Side-chain chemistry of a minibinder against a fission yeast rhodanese domain

This site asked a small protein to cover a broad spread of aromatic and aliphatic side chains while accommodating the charged groups and exposed backbone among them. The target was the rhodanese domain of the probable 3-mercaptopyruvate sulfurtransferase from Schizosaccharomyces pombe, and its partner was a 66-residue minibinder. However plausible they seem, all structures and binding effects here were computed, not measured.

Target sequence: NAQKTVLLDATWYLPTDTKNGKKEYLESRLPGAQYFDIDEAKDHKNPLPHMLPPADEFASYVGKLGIDRNTNVIIYDRKGFFSSPRVFWTFKVFGHEHVFLFPNAFNAWKTEGLELET

Starting binder: LRSIKVRMNKDDLQQLFVNAMIKYGVDEDGARRYGEDLMSSDDDAIFDVDYIGDDGLFELRDLLAQ

Folding the sequences together gives this model.
Amino acid sequence: NAQKTVLLDATWYLPTDTKNGKKEYLESRLPGAQYFDIDEAKDHKNPLPHMLPPADEFASYVGKLGIDRNTNVIIYDRKGFFSSPRVFWTFKVFGHEHVFLFPNAFNAWKTEGLELET
Amino acid sequence: LRSIKVRMNKDDLQQLFVNAMIKYGVDEDGARRYGEDLMSSDDDAIFDVDYIGDDGLFELRDLLAQ
Repeated sequence: NAQKTVLLDATWYLPTDTKNGKKEYLESRLPGAQYFDIDEAKDHKNPLPHMLPPADEFASYVGKLGIDRNTNVIIYDRKGFFSSPRVFWTFKVFGHEHVFLFPNAFNAWKTEGLELET
Repeated sequence: LRSIKVRMNKDDLQQLFVNAMIKYGVDEDGARRYGEDLMSSDDDAIFDVDYIGDDGLFELRDLLAQ
């Protein structure tokens, strides 16, 4: 078995929001989901918010999540259709072709009564 | 895993993000400014977006159970 699938919870809220995506991920997530932190995976040297990181920093970040060039990546966010398209775009910009956008997965999972990981 | 391909460029994806912010109560000018800041780049590539709709939910469940 060489190919792996990694599910990413890309939940993110505006700085003015009282909610925190990392905190919500830690409380519950789809089974096996890793958290993708938009606030961490950015160009920290640029004063503009959330500019893309250098390619080598991106590769290092996603590698810690178990993602290499052959990994199938599926991306959702807790709100549905909010931050997950931005994260999907990031993967495409850096040339990761095995990426899939399932933005409403969390809401659909809950609606069907499927068990969340806690 | 079932998906459909939707052709989009950076501006299409930016508009999705902007629309989501407006839906959640951000004023239109602020949403546009934030979207431009988050999605600003020289990249004008067109992407095949591999999109999974709600009808792919049980296939995802089965995949995650492996």

Each step made two substitutions in the best design so far, initially the starting binder.

Step 1. The substitutions were Asp37→Phe in helix 2 and Tyr51→Met in strand 2. The aspartate had grazed target Pro49 and Met51, while the tyrosine lay against target Phe81 and Pro103. Predicted binding was essentially unchanged, and neither was kept. The phenylalanine reached target Met51, Arg86 and Trp89, but the new methionine held only Phe81, and binder Met39 left Trp89. Gains and losses may have cancelled.

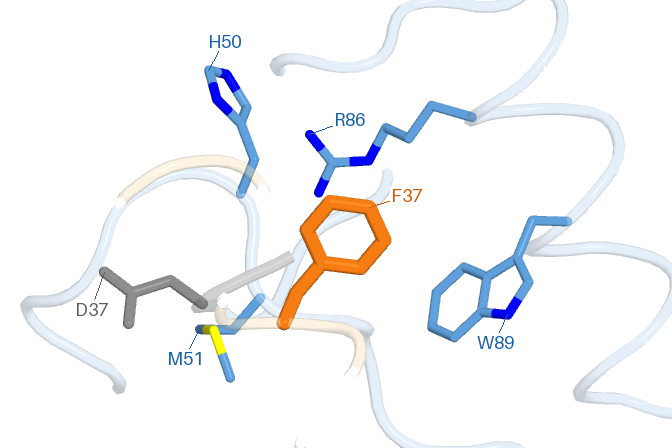
Asp37→Phe near target His50, Met51, Arg86 and Trp89, with the old binder laid onto the new pose, the old side chain gray, the new one orange and target residues blue. Dashes in these pictures mark polar contacts in a single prediction; the text goes by what most predictions agree on, which may be fewer bonds.

Step 2. Asp37→Pro was paired with Leu57→Met in helix 3. Unlike the lightly engaged aspartate, the leucine had nestled among target Phe102, Ala108, Trp109, Glu112 and Leu114. The pair was predicted to impair binding and was dropped. No reliable pose emerged, so contacts could not explain the result, although proline, lacking an amide hydrogen, might have disturbed helix 2.

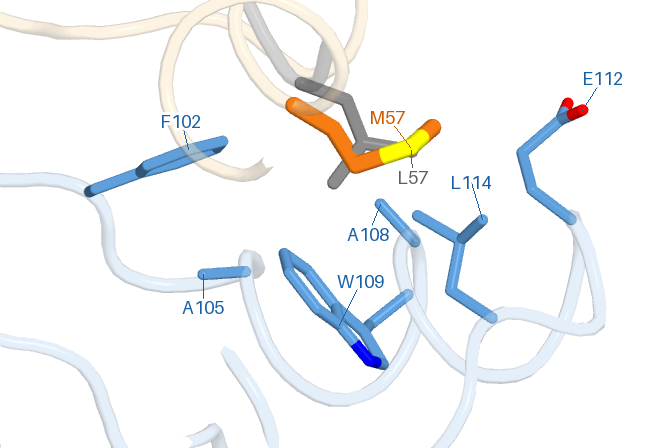
Leu57→Met with target Phe102, Ala105, Ala108, Trp109, Glu112 and Leu114.

Step 3. Gly30→Glu in helix 2 and Gly53→Glu in a loop replaced two glycines, the first without a stable target contact and the second just brushing target Phe102. The prediction hardly moved, and the glycines stayed. Neither glutamate gained a partner, and binder Leu60 lost target Trp109. The added charges probably faced solvent.

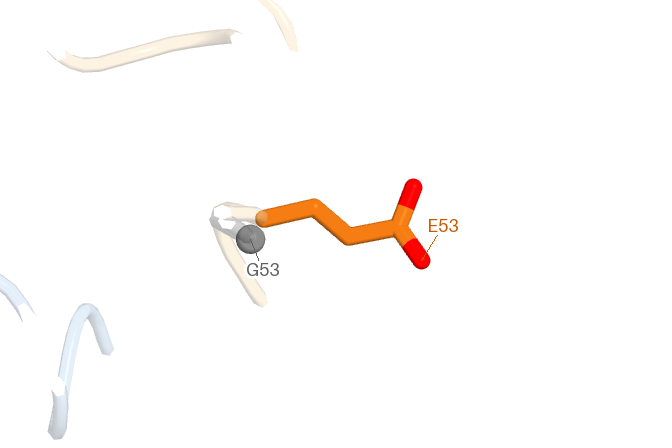
Gly53→Glu, with no target residue near enough to be drawn.

Step 4. Ser41→Ala altered a loop residue resting on target Trp89, and Asp50→Leu a strand 2 residue that lay on target Phe100 and shared a backbone hydrogen bond with target Leu101. With no clear predicted gain or loss, the starting binder stood. The alanine let go of Trp89, while the leucine preserved both interactions, as expected where pairing runs through the main chain.

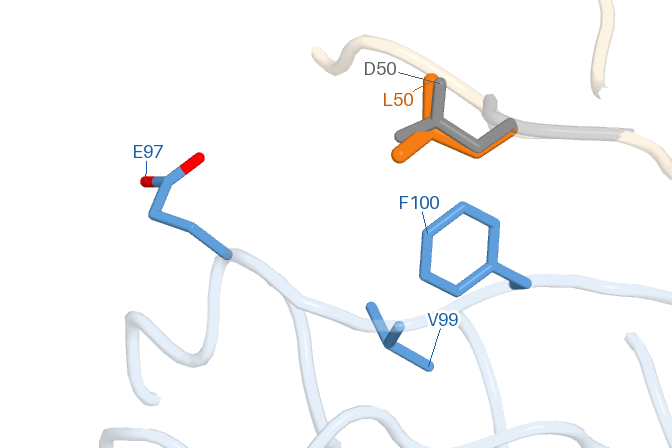
Asp50→Leu beside target Glu97, Val99 and Phe100.

Step 5. Met39→Phe in helix 2 came with Phe47→Tyr in strand 2. Both old residues had touched target Trp89, and Phe47 also met target Lys92. The result was a large predicted gain, making this the best design so far. Phe39 spanned target Pro85, Arg86 and Trp89, while Tyr47 kept only Lys92. Binder Leu13 and Leu16 picked up target Phe88 and Pro85 respectively, and binder Asp37 hydrogen-bonded to target His50. A broad, rigid ring plausibly covered this target helix better than methionine, though neither substitution was tested alone.

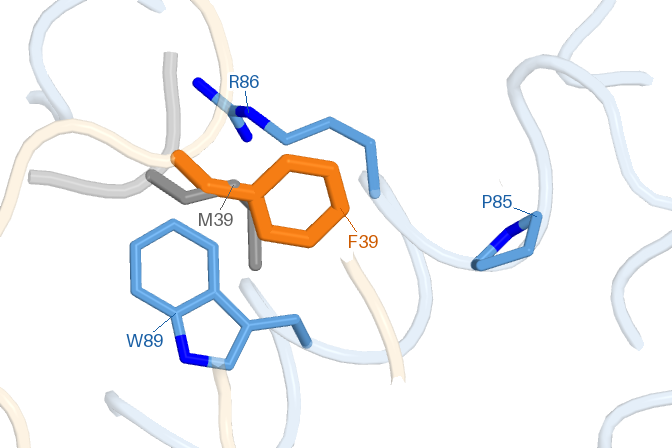
Met39→Phe with target Pro85, Arg86 and Trp89.

Step 6. Ala20→Met enlarged a helix 1 residue facing target Phe81 and Phe82, and Leu38→Ala shortened a helix 2 residue lodged against target Trp12, His50 and Arg86. Together they were predicted to impair binding and were discarded. Met20 touched only Phe82, and Ala38 retained just the backbone hydrogen bond to Arg86. Losing the leucine's packing was a likely cost, and the methionine may also have fitted poorly.

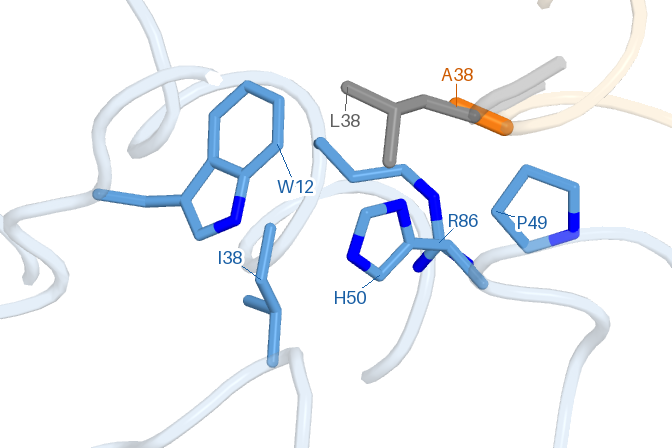
Leu38→Ala among target Trp12, Ile38, Pro49, His50 and Arg86.

Step 7. Ala20→Thr and Tyr51→Ile changed two neighbors of target Phe81; the alanine had also touched target Phe82, and the tyrosine target Pro103. This pair was predicted to improve binding greatly, and both were carried forward. Thr20 kept both rings and hydrogen-bonded to the backbone of Phe81, while Ile51 preserved the tyrosine's contacts. Threonine may have suited the loop by offering a hydroxyl with little added bulk, but the isoleucine's share could not be separated.

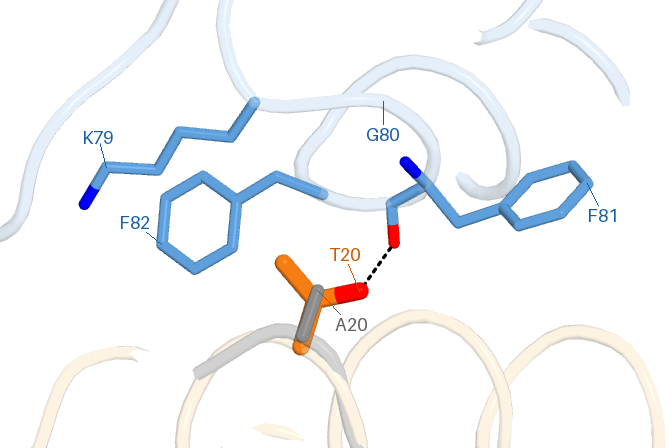
Ala20→Thr beside target Lys79, Gly80, Phe81 and Phe82.

Step 8. Arg7→Lys in strand 1 accompanied Tyr24→His in helix 1. The arginine had no lasting contact with the target, and the tyrosine leaned on target Lys79. Predicted binding stayed level, so neither was adopted. Lys7 remained unengaged and His24 still met Lys79, suggesting that either ring could lie along that side chain.

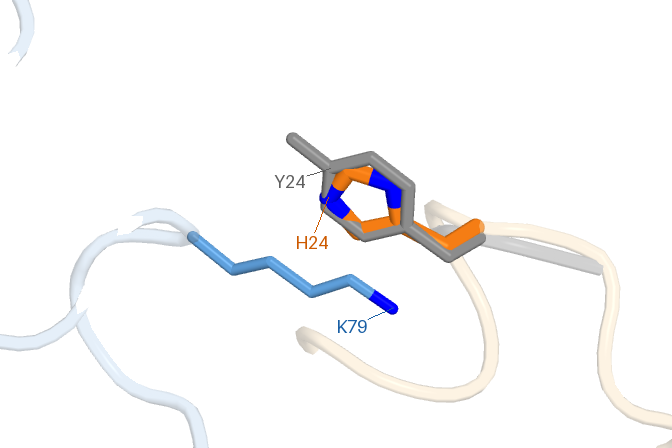
Tyr24→His next to target Lys79.

Step 9. Leu38→Phe put a ring where leucine had met target Trp12, His50 and Arg86, and Asp50→Glu lengthened the acid beside target Phe100 and Leu101. The predicted effect was neutral, leaving the step 7 design in place. Both new residues kept the old contacts, and Phe38 also reached target Ile38, but binder Asp48 lost its backbone hydrogen bond to target Lys92. The pocket apparently had room for a ring without clearly rewarding it.

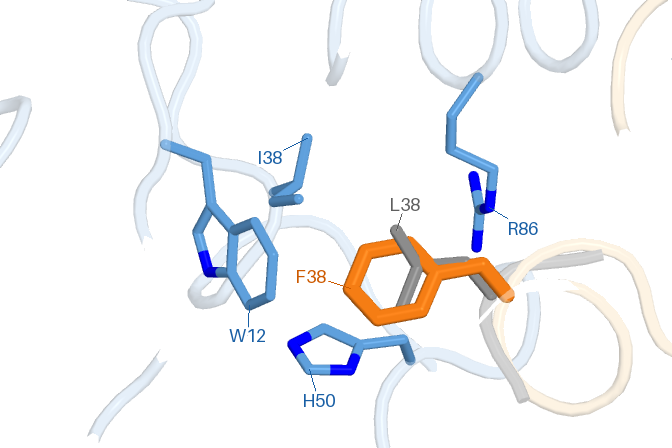
Leu38→Phe among target Trp12, Ile38, His50 and Arg86.

Step 10. Leu16→Pro replaced a helix 1 residue lying on target Phe81 and Pro85, and Phe58→Val a helix 3 residue lying on target Glu112. A large predicted loss followed, and the pair was rejected. Pro16 kept only Phe81, Val58 had no stable contact, and binder Thr20 lost both its packing and its hydrogen bond with Phe81. Proline probably distorted helix 1, though removing the ring at 58 could have contributed.

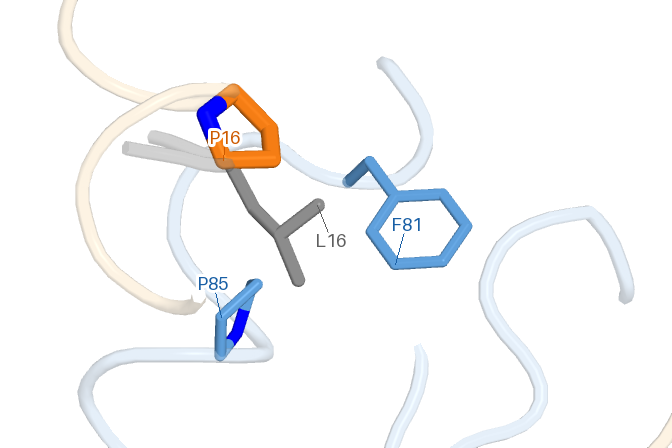
Leu16→Pro with target Phe81 and Pro85.

Step 11. Leu38→Val trimmed the side chain facing target Trp12, His50 and Arg86, while Asp50→Leu returned beside target Phe100 and Leu101. The combination was predicted to impair binding and was not kept. Val38 held Arg86 but fell short of Trp12 and His50, whereas Leu50 maintained the strand contacts. Since Asp50→Leu had been part of a neutral pair in step 4, the shorter, less helix-friendly valine was the likelier cause.

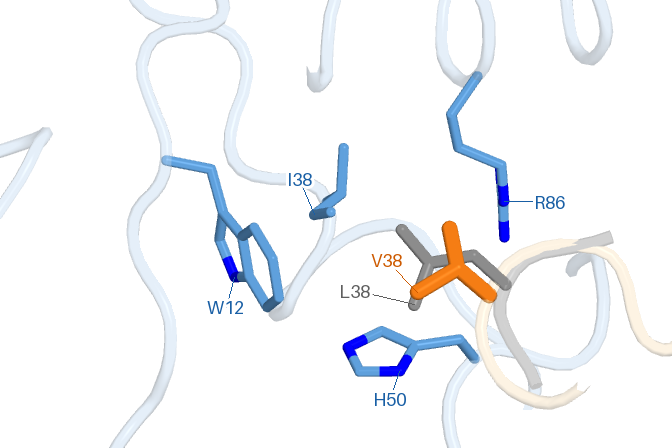
Leu38→Val with target Trp12, Ile38, His50 and Arg86.

Step 12. Leu38→Pro and Phe39→Ile changed adjacent helix 2 residues that between them had covered target Trp12, His50, Pro85, Arg86 and Trp89. The predicted loss was large, and both were dropped. Pro38 now touched target Met51, and Ile39 target Leu52 and Trp89; neither held Arg86, even through the backbone. The helix seemed to have shifted off its seat, with either substitution a possible cause.

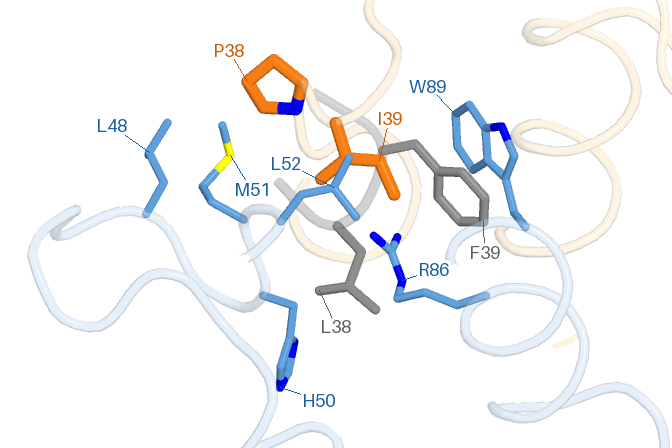
Leu38→Pro and Phe39→Ile near target Leu48, His50, Met51, Leu52, Arg86 and Trp89, with the old binder laid onto the new pose.

Step 13. Met21→Ile in helix 1 was combined with Asp37→Pro. The methionine had bridged target Leu14 and Phe82, and the aspartate had skimmed target Pro49 and His50. These substitutions were predicted to impair binding severely and went no further. Ile21 kept both partners and Pro37 settled against Pro49, but binder Leu38 lost target Trp12. Such modest contact changes hardly explained the size of the effect; backbone strain from proline was a plausible cause.

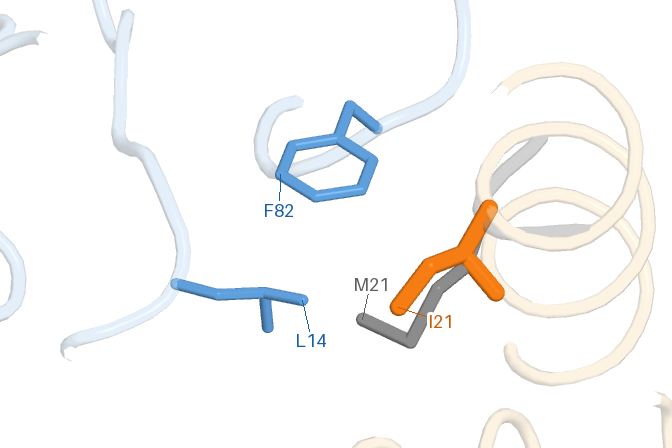
Met21→Ile beside target Leu14 and Phe82.

Step 14. Phe17→Ile in helix 1 and Phe58→Lys replaced two rings, the first against target Trp12 and Phe82, the second against target Glu112. The outcome was a predicted loss, so both phenylalanines stayed. Ile17 kept Phe82 but traded Trp12 for target Pro85 and Arg86, while binder Leu13 and Phe39 both lost Pro85. Lys58 formed no stable contact, despite the opposite charge of Glu112. Disturbed packing around Pro85, the missing ring at 58, or both may have been responsible.

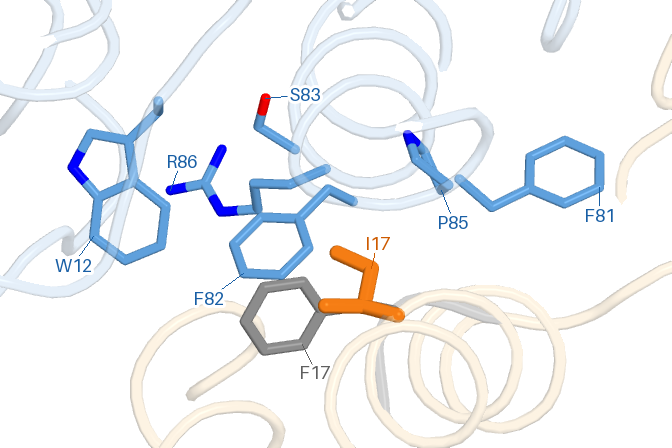
Phe17→Ile among target Trp12, Phe81, Phe82, Ser83, Pro85 and Arg86.

Step 15. Met21→Ala cut back the side chain touching target Leu14 and Phe82, and Ser40→Asn altered a loop residue on target Met51. The pair was predicted to improve binding and became part of the best design so far. Ala21 kept Phe82, and Asn40 kept Met51. Binder Phe17 left target Trp12 but formed a main-chain hydrogen bond with target Phe81, while binder Thr20 and Val26 reached target Lys79 and Leu14 respectively. The smaller residue may have let helix 1 sit closer, although the asparagine could also have helped.

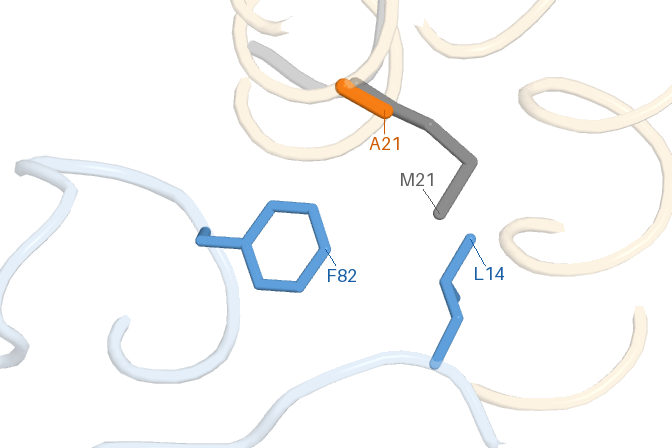
Met21→Ala beside target Leu14 and Phe82.

Step 16. Asp37→Pro, at a residue now resting on target Pro49, was joined by Leu57→Lys in the pocket of target Phe102, Ala108, Trp109, Glu112 and Leu114. A large predicted loss ruled the pair out. Pro37 still met Pro49, and Lys57 made a salt bridge with Glu112 but abandoned Phe102, Trp109 and Leu114. The ion pair probably did not repay the lost nonpolar burial. However, every variant with Pro37 had fared worse, so the lysine could not take all the blame.

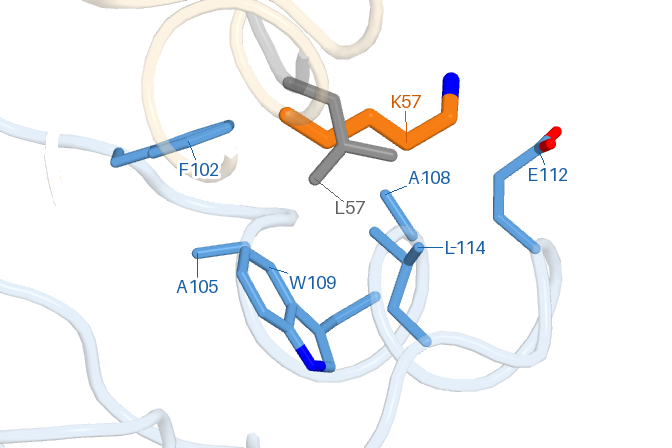
Leu57→Lys with target Phe102, Ala105, Ala108, Trp109, Glu112 and Leu114.

Step 17. Tyr24→His revisited the contact with target Lys79, and Leu57→Ile reshaped the side chain in the pocket around target Phe102 and Trp109. There was no appreciable predicted change, and neither was retained. His24 held Lys79, while Ile57 kept target Phe102, Ala108 and Trp109 and exchanged Glu112 and Leu114 for Ala105. Covering the two aromatic residues with an aliphatic group appeared to be enough.

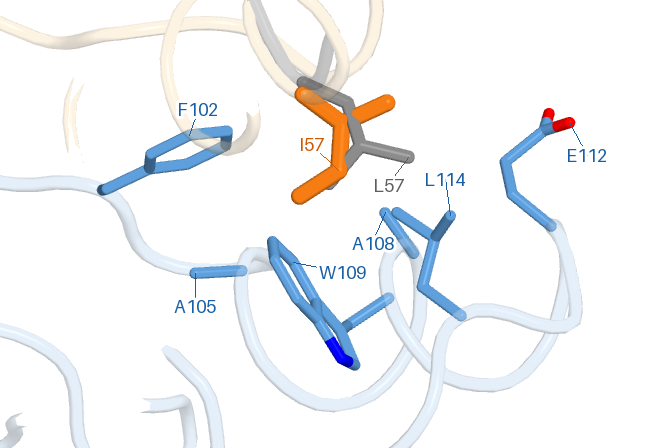
Leu57→Ile among target Phe102, Ala105, Ala108, Trp109, Glu112 and Leu114.

Step 18. Asp43→Phe replaced a loop residue hydrogen-bonded to target Trp89, and Leu60→Tyr a helix 3 residue against target Phe102 and Trp109. They were predicted to impair binding and were set aside. Phe43 touched target Val93 instead of Trp89. Tyr60 kept Trp109, reached target Leu7 and Ile74 and hydrogen-bonded to the backbone of target Pro31, but it left Phe102, and binder Leu64 lost Leu7. The new contacts may have been worth less than those they displaced.

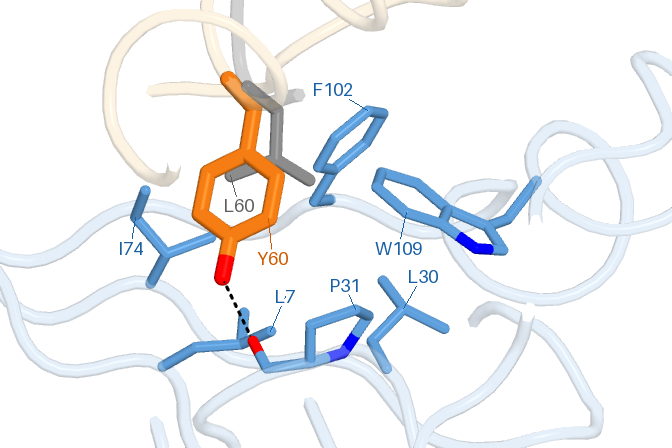
Leu60→Tyr with target Leu7, Leu30, Pro31, Ile74, Phe102 and Trp109.

The best design overall was that of step 15, carrying Ala20→Thr, Met21→Ala, Met39→Phe, Ser40→Asn, Phe47→Tyr and Tyr51→Ile. It showed a large predicted gain over the start, and its interface was modelled with confidence.

Final binder: LRSIKVRMNKDDLQQLFVNTAIKYGVDEDGARRYGEDLFNSDDDAIYDVDIIGDDGLFELRDLLAQ

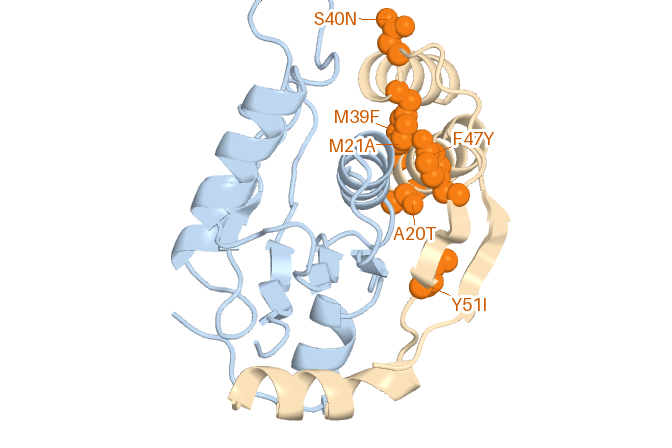
The whole final complex, with the target pale blue, the binder pale orange and the side chains that differ from the start as orange spheres.

Against this target, the predictions favored substantial nonpolar side chains on binder helix 2: leucine or phenylalanine at 38 for target Trp12, His50 and Arg86, and phenylalanine at 39 for target Pro85, Arg86 and Trp89. Around target Phe81 and Phe82, they favored binder Leu16 and Phe17, followed by a small hydrogen-bonding residue at 20 and alanine at 21, with isoleucine at 51. Binder position 50 paired with target Leu101 through its backbone and tolerated varied side chains. On helix 3, the preferred designs had leucine or isoleucine at 57 and leucine at 60 over target Phe102 and Trp109, and retained binder Phe58.

Because substitutions came in pairs, these individual preferences remained inferences. The predictions argued against proline in the contacting helices, a short side chain at binder position 38 and a lysine at 57, and they gave no reliable reward for bulk that merely touched more of the target.